Nanobody design against peptidoglycan-N-acetylglucosamine deacetylase

The target is a bacterial peptidoglycan-N-acetylglucosamine deacetylase: MLTSSKAEKPKRVALSFDDGPNPTITPRVLEALGRYGIKAAFFVCGANVKRCPCIVKLIDKEGHIVGNHTYSHSFLLTLTGLALGETLKTQEMLRDILGKDMRFFRPPWGISNPFFIRRLKRMGFRIVPFDVIAYDWKKGVKAEDIVMRVKRYVKEGSIVLLHDGDETKEHADRMEVVKAIPGIVESLRALGYEFVRVDEIVGERT

The starting nanobody, numbered sequentially along its chain: QVQLVESGGGLVQAGGSLRLSCAASGSMFAPFAMGWYRQAPGKQRELVAAITIKGPTAYADSVKGRFTLSRDNAKNTVYLQMNSLKPEDTAVYYCNVFFSGVYWGQGTQVTVSS

Every structure and binding outcome here is a computed prediction, and nothing has been measured.

Step 1. The starting binder has no reliable placement on the target, so its CDR2 residue Thr52 has no known partners. What does Thr52Arg do?

Result: Predicted binding is reduced, and the change is dropped. The placement stays uncertain, leaving no contacts to explain why.

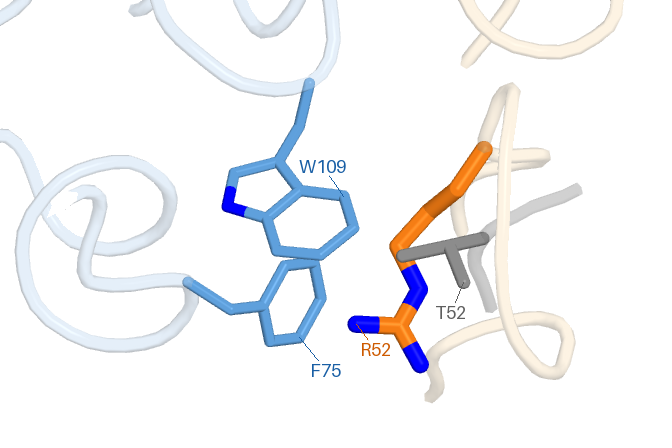
Thr52Arg with target Phe75 and Trp109, showing the old side chain in gray, the new in orange and target residues in blue. In every panel, a dashed line is a polar contact in that particular model; the text goes by what most predictions agree on, which may be fewer bonds.

Step 2. Binder Phe32, in CDR1, also lacks dependable contacts. How does Phe32Met/Thr52Ile compare with the start?

Result: It comes out behind in the prediction. The binder still does not settle, and neither change can be singled out.

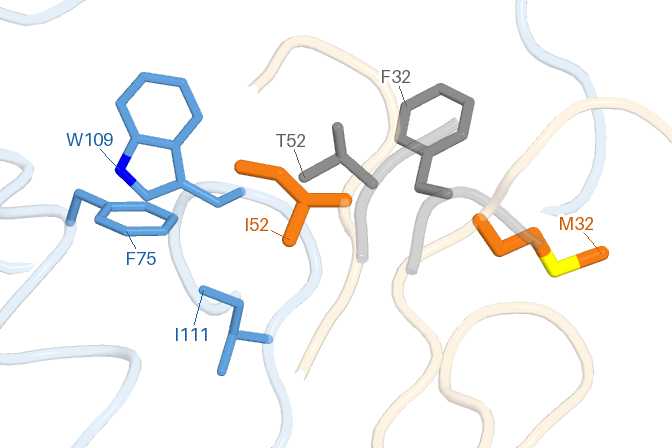
Phe32Met/Thr52Ile with target Phe75, Trp109 and Ile111.

Step 3. Ala33Gly/Ile53Leu alters CDR1 and CDR2 of the same unsettled binder. What follows?

Result: Predicted binding is improved, making this the best design so far. A defined pose emerges. Leu53 rests against target Phe130 and Trp137 and forms a backbone-to-backbone hydrogen bond with target Trp109, while Gly33 grazes target Gly110. Leucine may fit these aromatic rings well, and glycine may allow a closer approach, but their contributions cannot be separated.

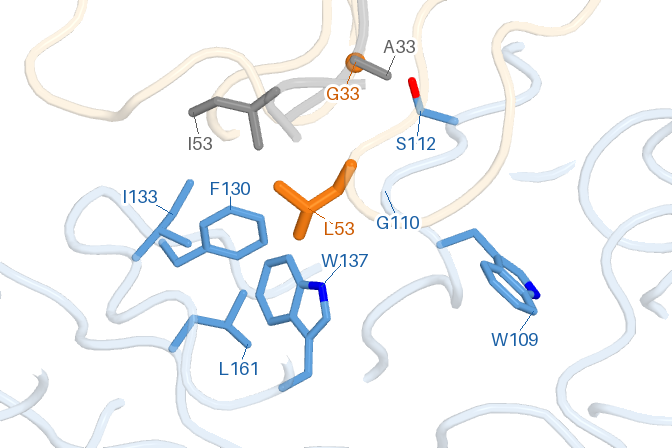
Ala33Gly/Ile53Leu with target Trp109, Gly110, Phe130 and Trp137.

Step 4. Binder Pro31 in CDR1 has no consistent partner, while Phe98 in CDR3 lies against target Ser112 and Ile127. How does Pro31Leu/Phe98Lys fare?

Result: It is predicted to be strongly deleterious, and the defined pose disappears. Putting a charge where a ring met a partly nonpolar surface is a plausible cause, though Lys98 is not tested alone.

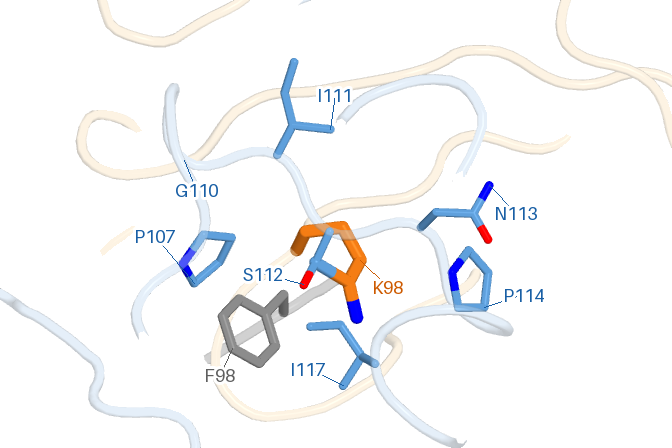
Pro31Leu/Phe98Lys, showing position 98 with target Pro107, Gly110 and Ser112.

Step 5. In CDR1, Phe29 touches target Pro129, Phe130, Asp131, Ile159 and Arg205, and Phe32 touches target Arg106, Pro107, Gly110 and Phe130. What is the effect of Phe29Trp/Phe32Leu?

Result: Predicted binding is essentially unchanged, and the pair is not kept. Trp29 meets target Tyr153 instead, Leu32 retains only target Phe130, and binder Phe98 now reaches that ring too. The new contacts may offset those lost.

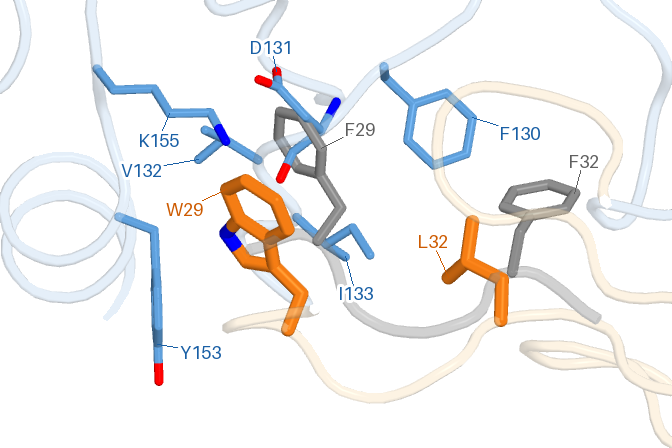
Phe29Trp/Phe32Leu with target Phe130, Asp131 and Tyr153.

Step 6. Binder Ala30 in CDR1 hydrogen-bonds to target Phe130, backbone to backbone, and Pro31 has no regular contact. What happens with Ala30Glu/Pro31Leu?

Result: The pair comes out far ahead in the prediction and becomes the best design so far. Glu30 lies against target Ile133, hydrogen-bonds to Tyr135 and forms a salt bridge with Arg149. Binder Leu53 adds target Trp109 and Leu161, and framework Tyr37 reaches target Asn113, although binder Phe32 leaves target Phe130.

Glutamate's length and negative charge appear to suit this mixed surface. Leu31 finds no lasting partner, but removing proline could free the loop, so both changes share the credit.

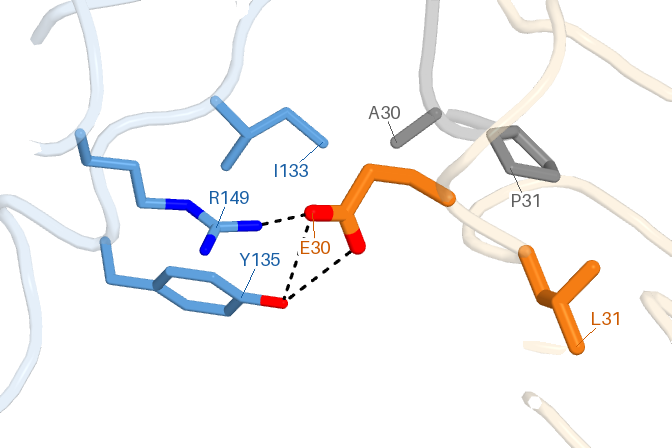
Ala30Glu/Pro31Leu with target Ile133, Tyr135 and Arg149.

Step 7. Binder Pro56 in CDR2 sits against Phe75 on a target helix. How does Pro56Lys compare?

Result: Predicted binding is reduced, so proline stays. Lys56 touches target Phe75 and Trp109, but binder Glu30, Tyr37 and Gln44 lose their packing against target Ile133, Asn113 and Phe115, respectively. Binder Lys54 also comes near the similarly charged target Arg174. Proline's rigidity may help position the wider interface.

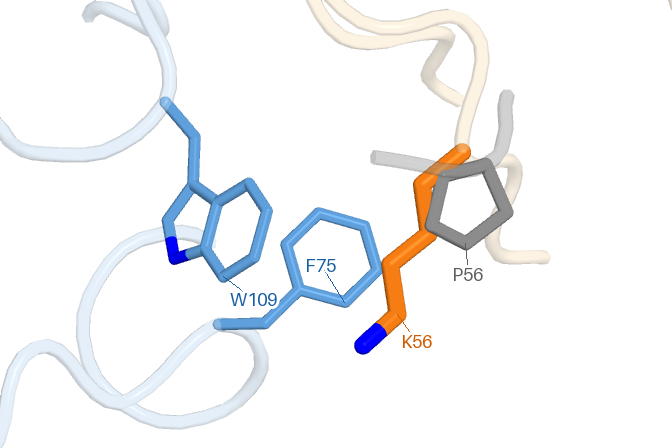
Pro56Lys with target Phe75 and Trp109.

Step 8. Binder Thr52 now nestles against target Phe75 and Ile111. What does Thr52Tyr do?

Result: Predicted binding is sharply reduced, with no trustworthy pose, and threonine is retained. The ring may be too bulky for this spot, a reading that would also fit arginine in step 1.

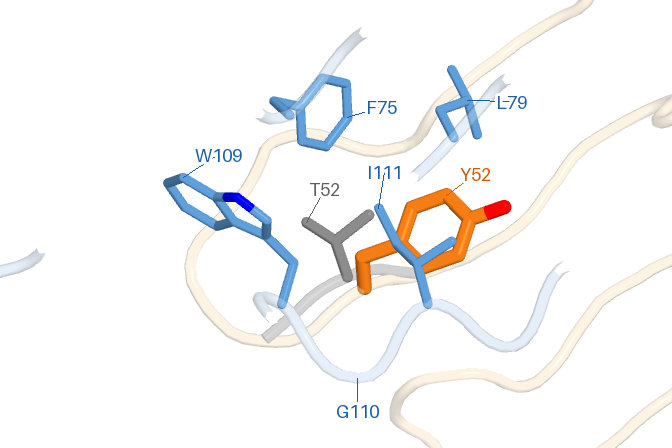
Thr52Tyr with target Phe75, Trp109 and Ile111.

Step 9. Binder Pro56 contacts target Phe75. In CDR3, Ser100 makes backbone hydrogen bonds with target Phe130 and Arg205. What is expected of Pro56Lys/Ser100Glu?

Result: It falls far behind in the prediction, and the binder shifts. Lys56 again adds target Trp109, while Glu100 meets target Pro129 and loses both hydrogen bonds. Binder Leu31 gains target Ile133, but binder Phe29 and Glu30 lose contacts with target Tyr153, Ile133 and Tyr135. The drop exceeds that of Lys56 alone, suggesting that glutamate disturbs the close backbone pairing.

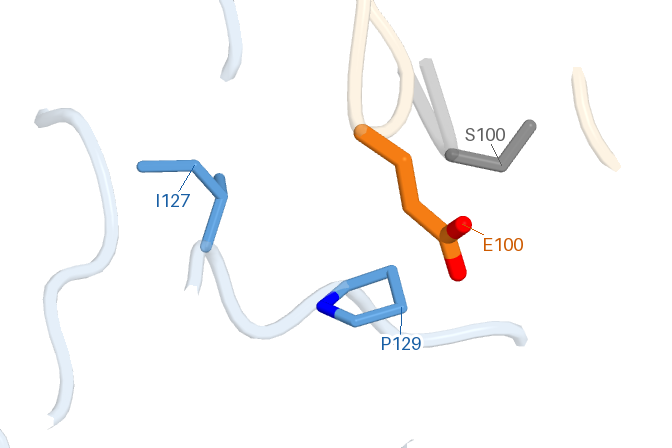
Ser100Glu with target Ile127 and Pro129.

Step 10. Binder Val102 in CDR3 only brushes target Ser112. How does Val102Asn fare?

Result: The change is predicted to be beneficial and joins the best design so far. Asn102 hydrogen-bonds to target Ser112, while binder Asn96 gives up its own bond to that residue. An amide can pair with serine as valine's side chain cannot, and the new bond may have better geometry than the one it replaces.

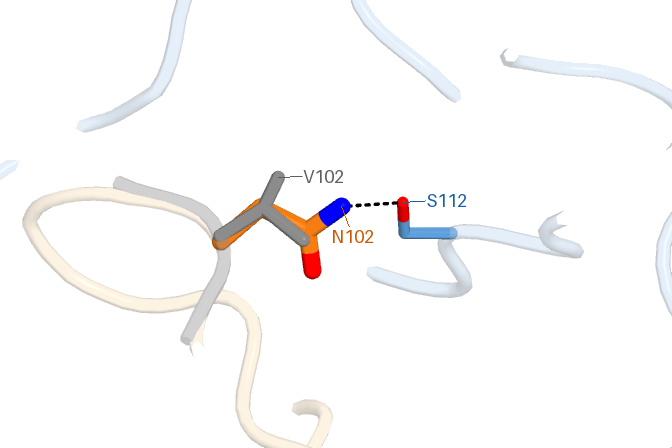
Val102Asn with target Ser112.

Step 11. Binder Phe32 now leans on target Ile133 and Tyr135. What follows from Phe32Asn?

Result: Predicted binding is greatly reduced, the pose becomes uncertain, and phenylalanine stays. A small polar amide probably cannot cover these hydrophobic side chains. Nonpolar leucine was tolerated here in step 5, though with another change and different contacts.

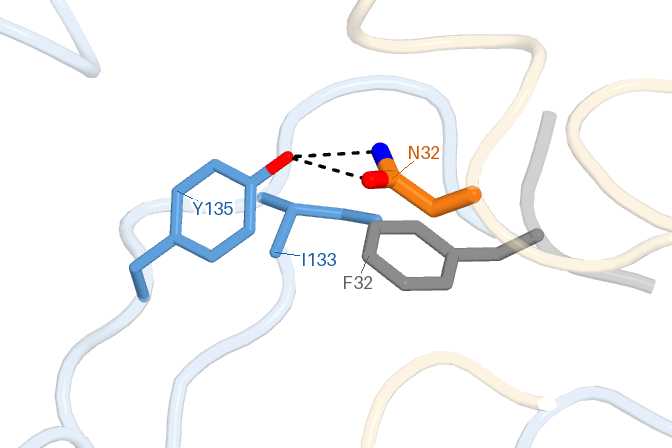
Phe32Asn with target Ile133 and Tyr135.

Step 12. In CDR3, Phe99 lies across target Phe130, Asp131 and Ile133, and Gly101 skims target Pro129. What is the effect of Phe99Trp/Gly101Lys?

Result: The pair is predicted to be highly deleterious and is set aside. Both positions keep their partners, and binder Leu53 loses target Leu161. The contacts do little to explain so large a drop. Extra bulk or the loss of glycine's flexibility might strain the loop.

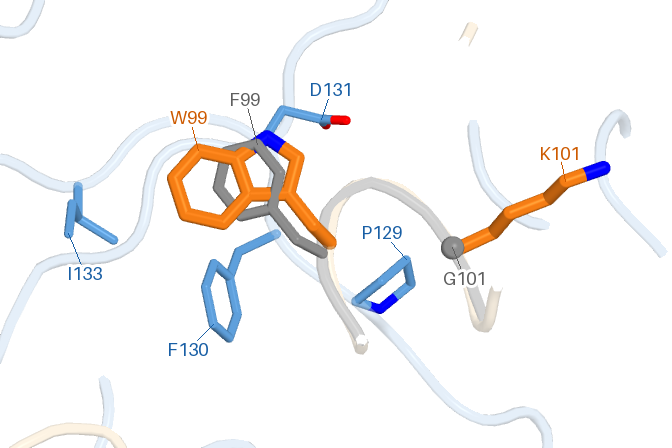
Phe99Trp/Gly101Lys with target Pro129, Phe130, Asp131 and Ile133.

Step 13. Binder Phe99 and Ser100 both engage the target loop around Phe130, through packing and backbone bonding, respectively. What happens with Phe99Ser/Ser100Glu?

Result: It comes out far behind in the prediction and has no dependable pose. Serine removes a large nonpolar surface, and glutamate may upset the backbone pairing. Either could be responsible.

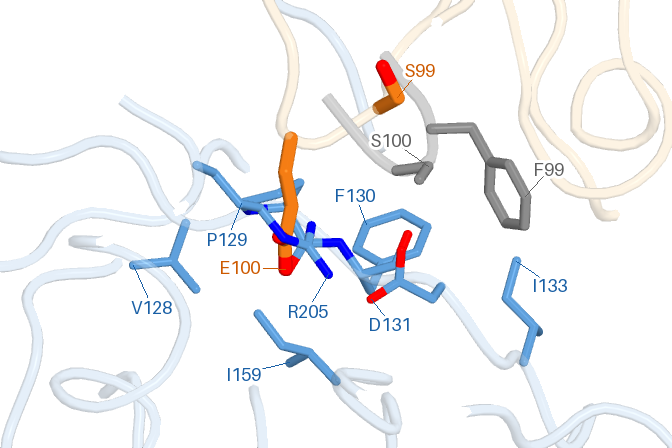
Phe99Ser/Ser100Glu with target Phe130, Asp131, Ile133 and Arg205.

Step 14. Binder Phe32 touches target Ile133 and Tyr135, and Pro56 touches target Phe75. How does Phe32Asn/Pro56Lys perform?

Result: Predicted binding is much reduced, and the binder moves. Asn32 merely grazes target Gly110, while Lys56 meets target Phe75 and Trp109. Binder Gly33, Ala50 and Thr52 gain contacts, but binder Phe29, Glu30 and Gln44 lose some. Each change was unfavorable alone, and the rearrangement apparently cannot replace the missing ring.

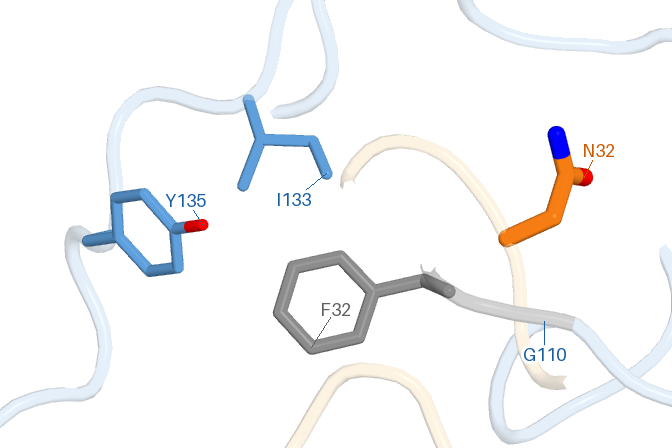
Phe32Asn with target Gly110, Ile133 and Tyr135.

Step 15. Binder Phe98 is now surrounded by target Pro107, Gly110, Ser112, Ile127, Pro129 and Phe130, and Pro56 still meets target Phe75. What does Pro56Lys/Phe98Lys do?

Result: The prediction puts it far behind, without a credible pose. Lys56 alone cost less, which points to an added penalty from Lys98. Burying a charge in this largely nonpolar pocket is the likely reason, consistent with step 4.

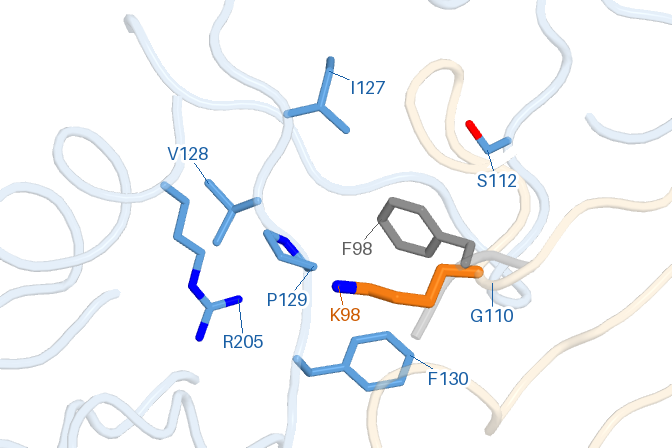
Phe98Lys with target Ser112, Ile127, Pro129 and Phe130.

Step 16. Binder Ala58 in CDR2 contacts target Leu79, and Ser100 bonds through its backbone to target Phe130 and Arg205. How does Ala58Tyr/Ser100Glu compare?

Result: It is predicted to be strongly deleterious and is not kept. Tyr58 touches target Leu79 and Phe75, while Glu100 trades its bonds for a salt bridge and a backbone hydrogen bond with target Lys121. Binder Phe32 gains target Phe130 but loses Tyr135, and binder Lys54 leaves target His163 and nears Arg174. The lost backbone pairing may outweigh the salt bridge, though tyrosine's role is unresolved.

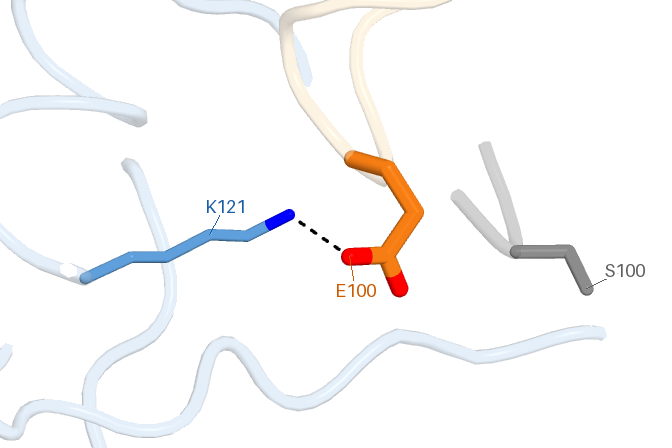
Ser100Glu with target Lys121.

The best design overall is that of step 10, carrying Ala30Glu/Pro31Leu/Ala33Gly/Ile53Leu/Val102Asn. It comes out far ahead of the start in the prediction, with moderate confidence in its interface.

Its sequence: QVQLVESGGGLVQAGGSLRLSCAASGSMFELFGMGWYRQAPGKQRELVAAITLKGPTAYADSVKGRFTLSRDNAKNTVYLQMNSLKPEDTAVYYCNVFFSGNYWGQGTQVTVSS

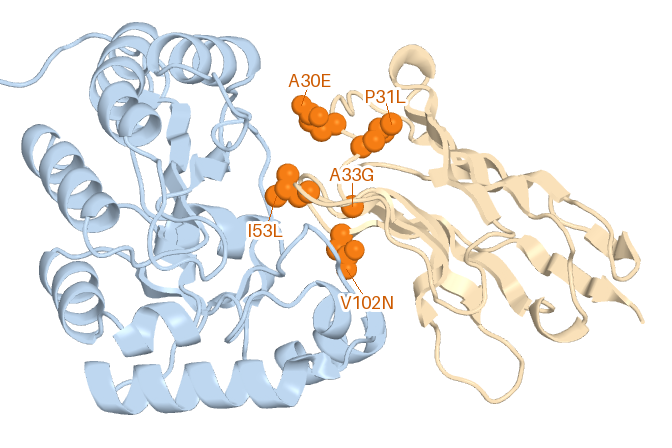
The final complex, with the target in pale blue, the binder in pale orange and the changed side chains as orange spheres.

For this target, the predictions favor hydrophobic side chains against its loops: binder Phe98 in the pocket around target Ile127 and Phe130, Phe99 beside it, Phe32 on target Ile133 and Tyr135, and Leu53, introduced with Gly33, against target Trp109 and Trp137. Compact Thr52 and rigid Pro56 are preferred next to target Phe75.

The favored polar residues have specific partners. Binder Glu30, introduced with Leu31, bonds to target Tyr135, although its salt bridge with Arg149 is not seen in the final model. Binder Asn102 bonds to target Ser112, and Ser100 pairs its backbone with that of target Phe130. Binder Lys54, never varied, forms a salt bridge with target Asp19.

The predictions argue against bulk at binder position 52, lysine at 56 and asparagine at 32. From combined changes only, they also disfavor lysine at 98, glutamate at 100, serine at 99 and the pairing of Trp99 with Lys101. A new local contact is not enough if the rest of the modelled interface loosens.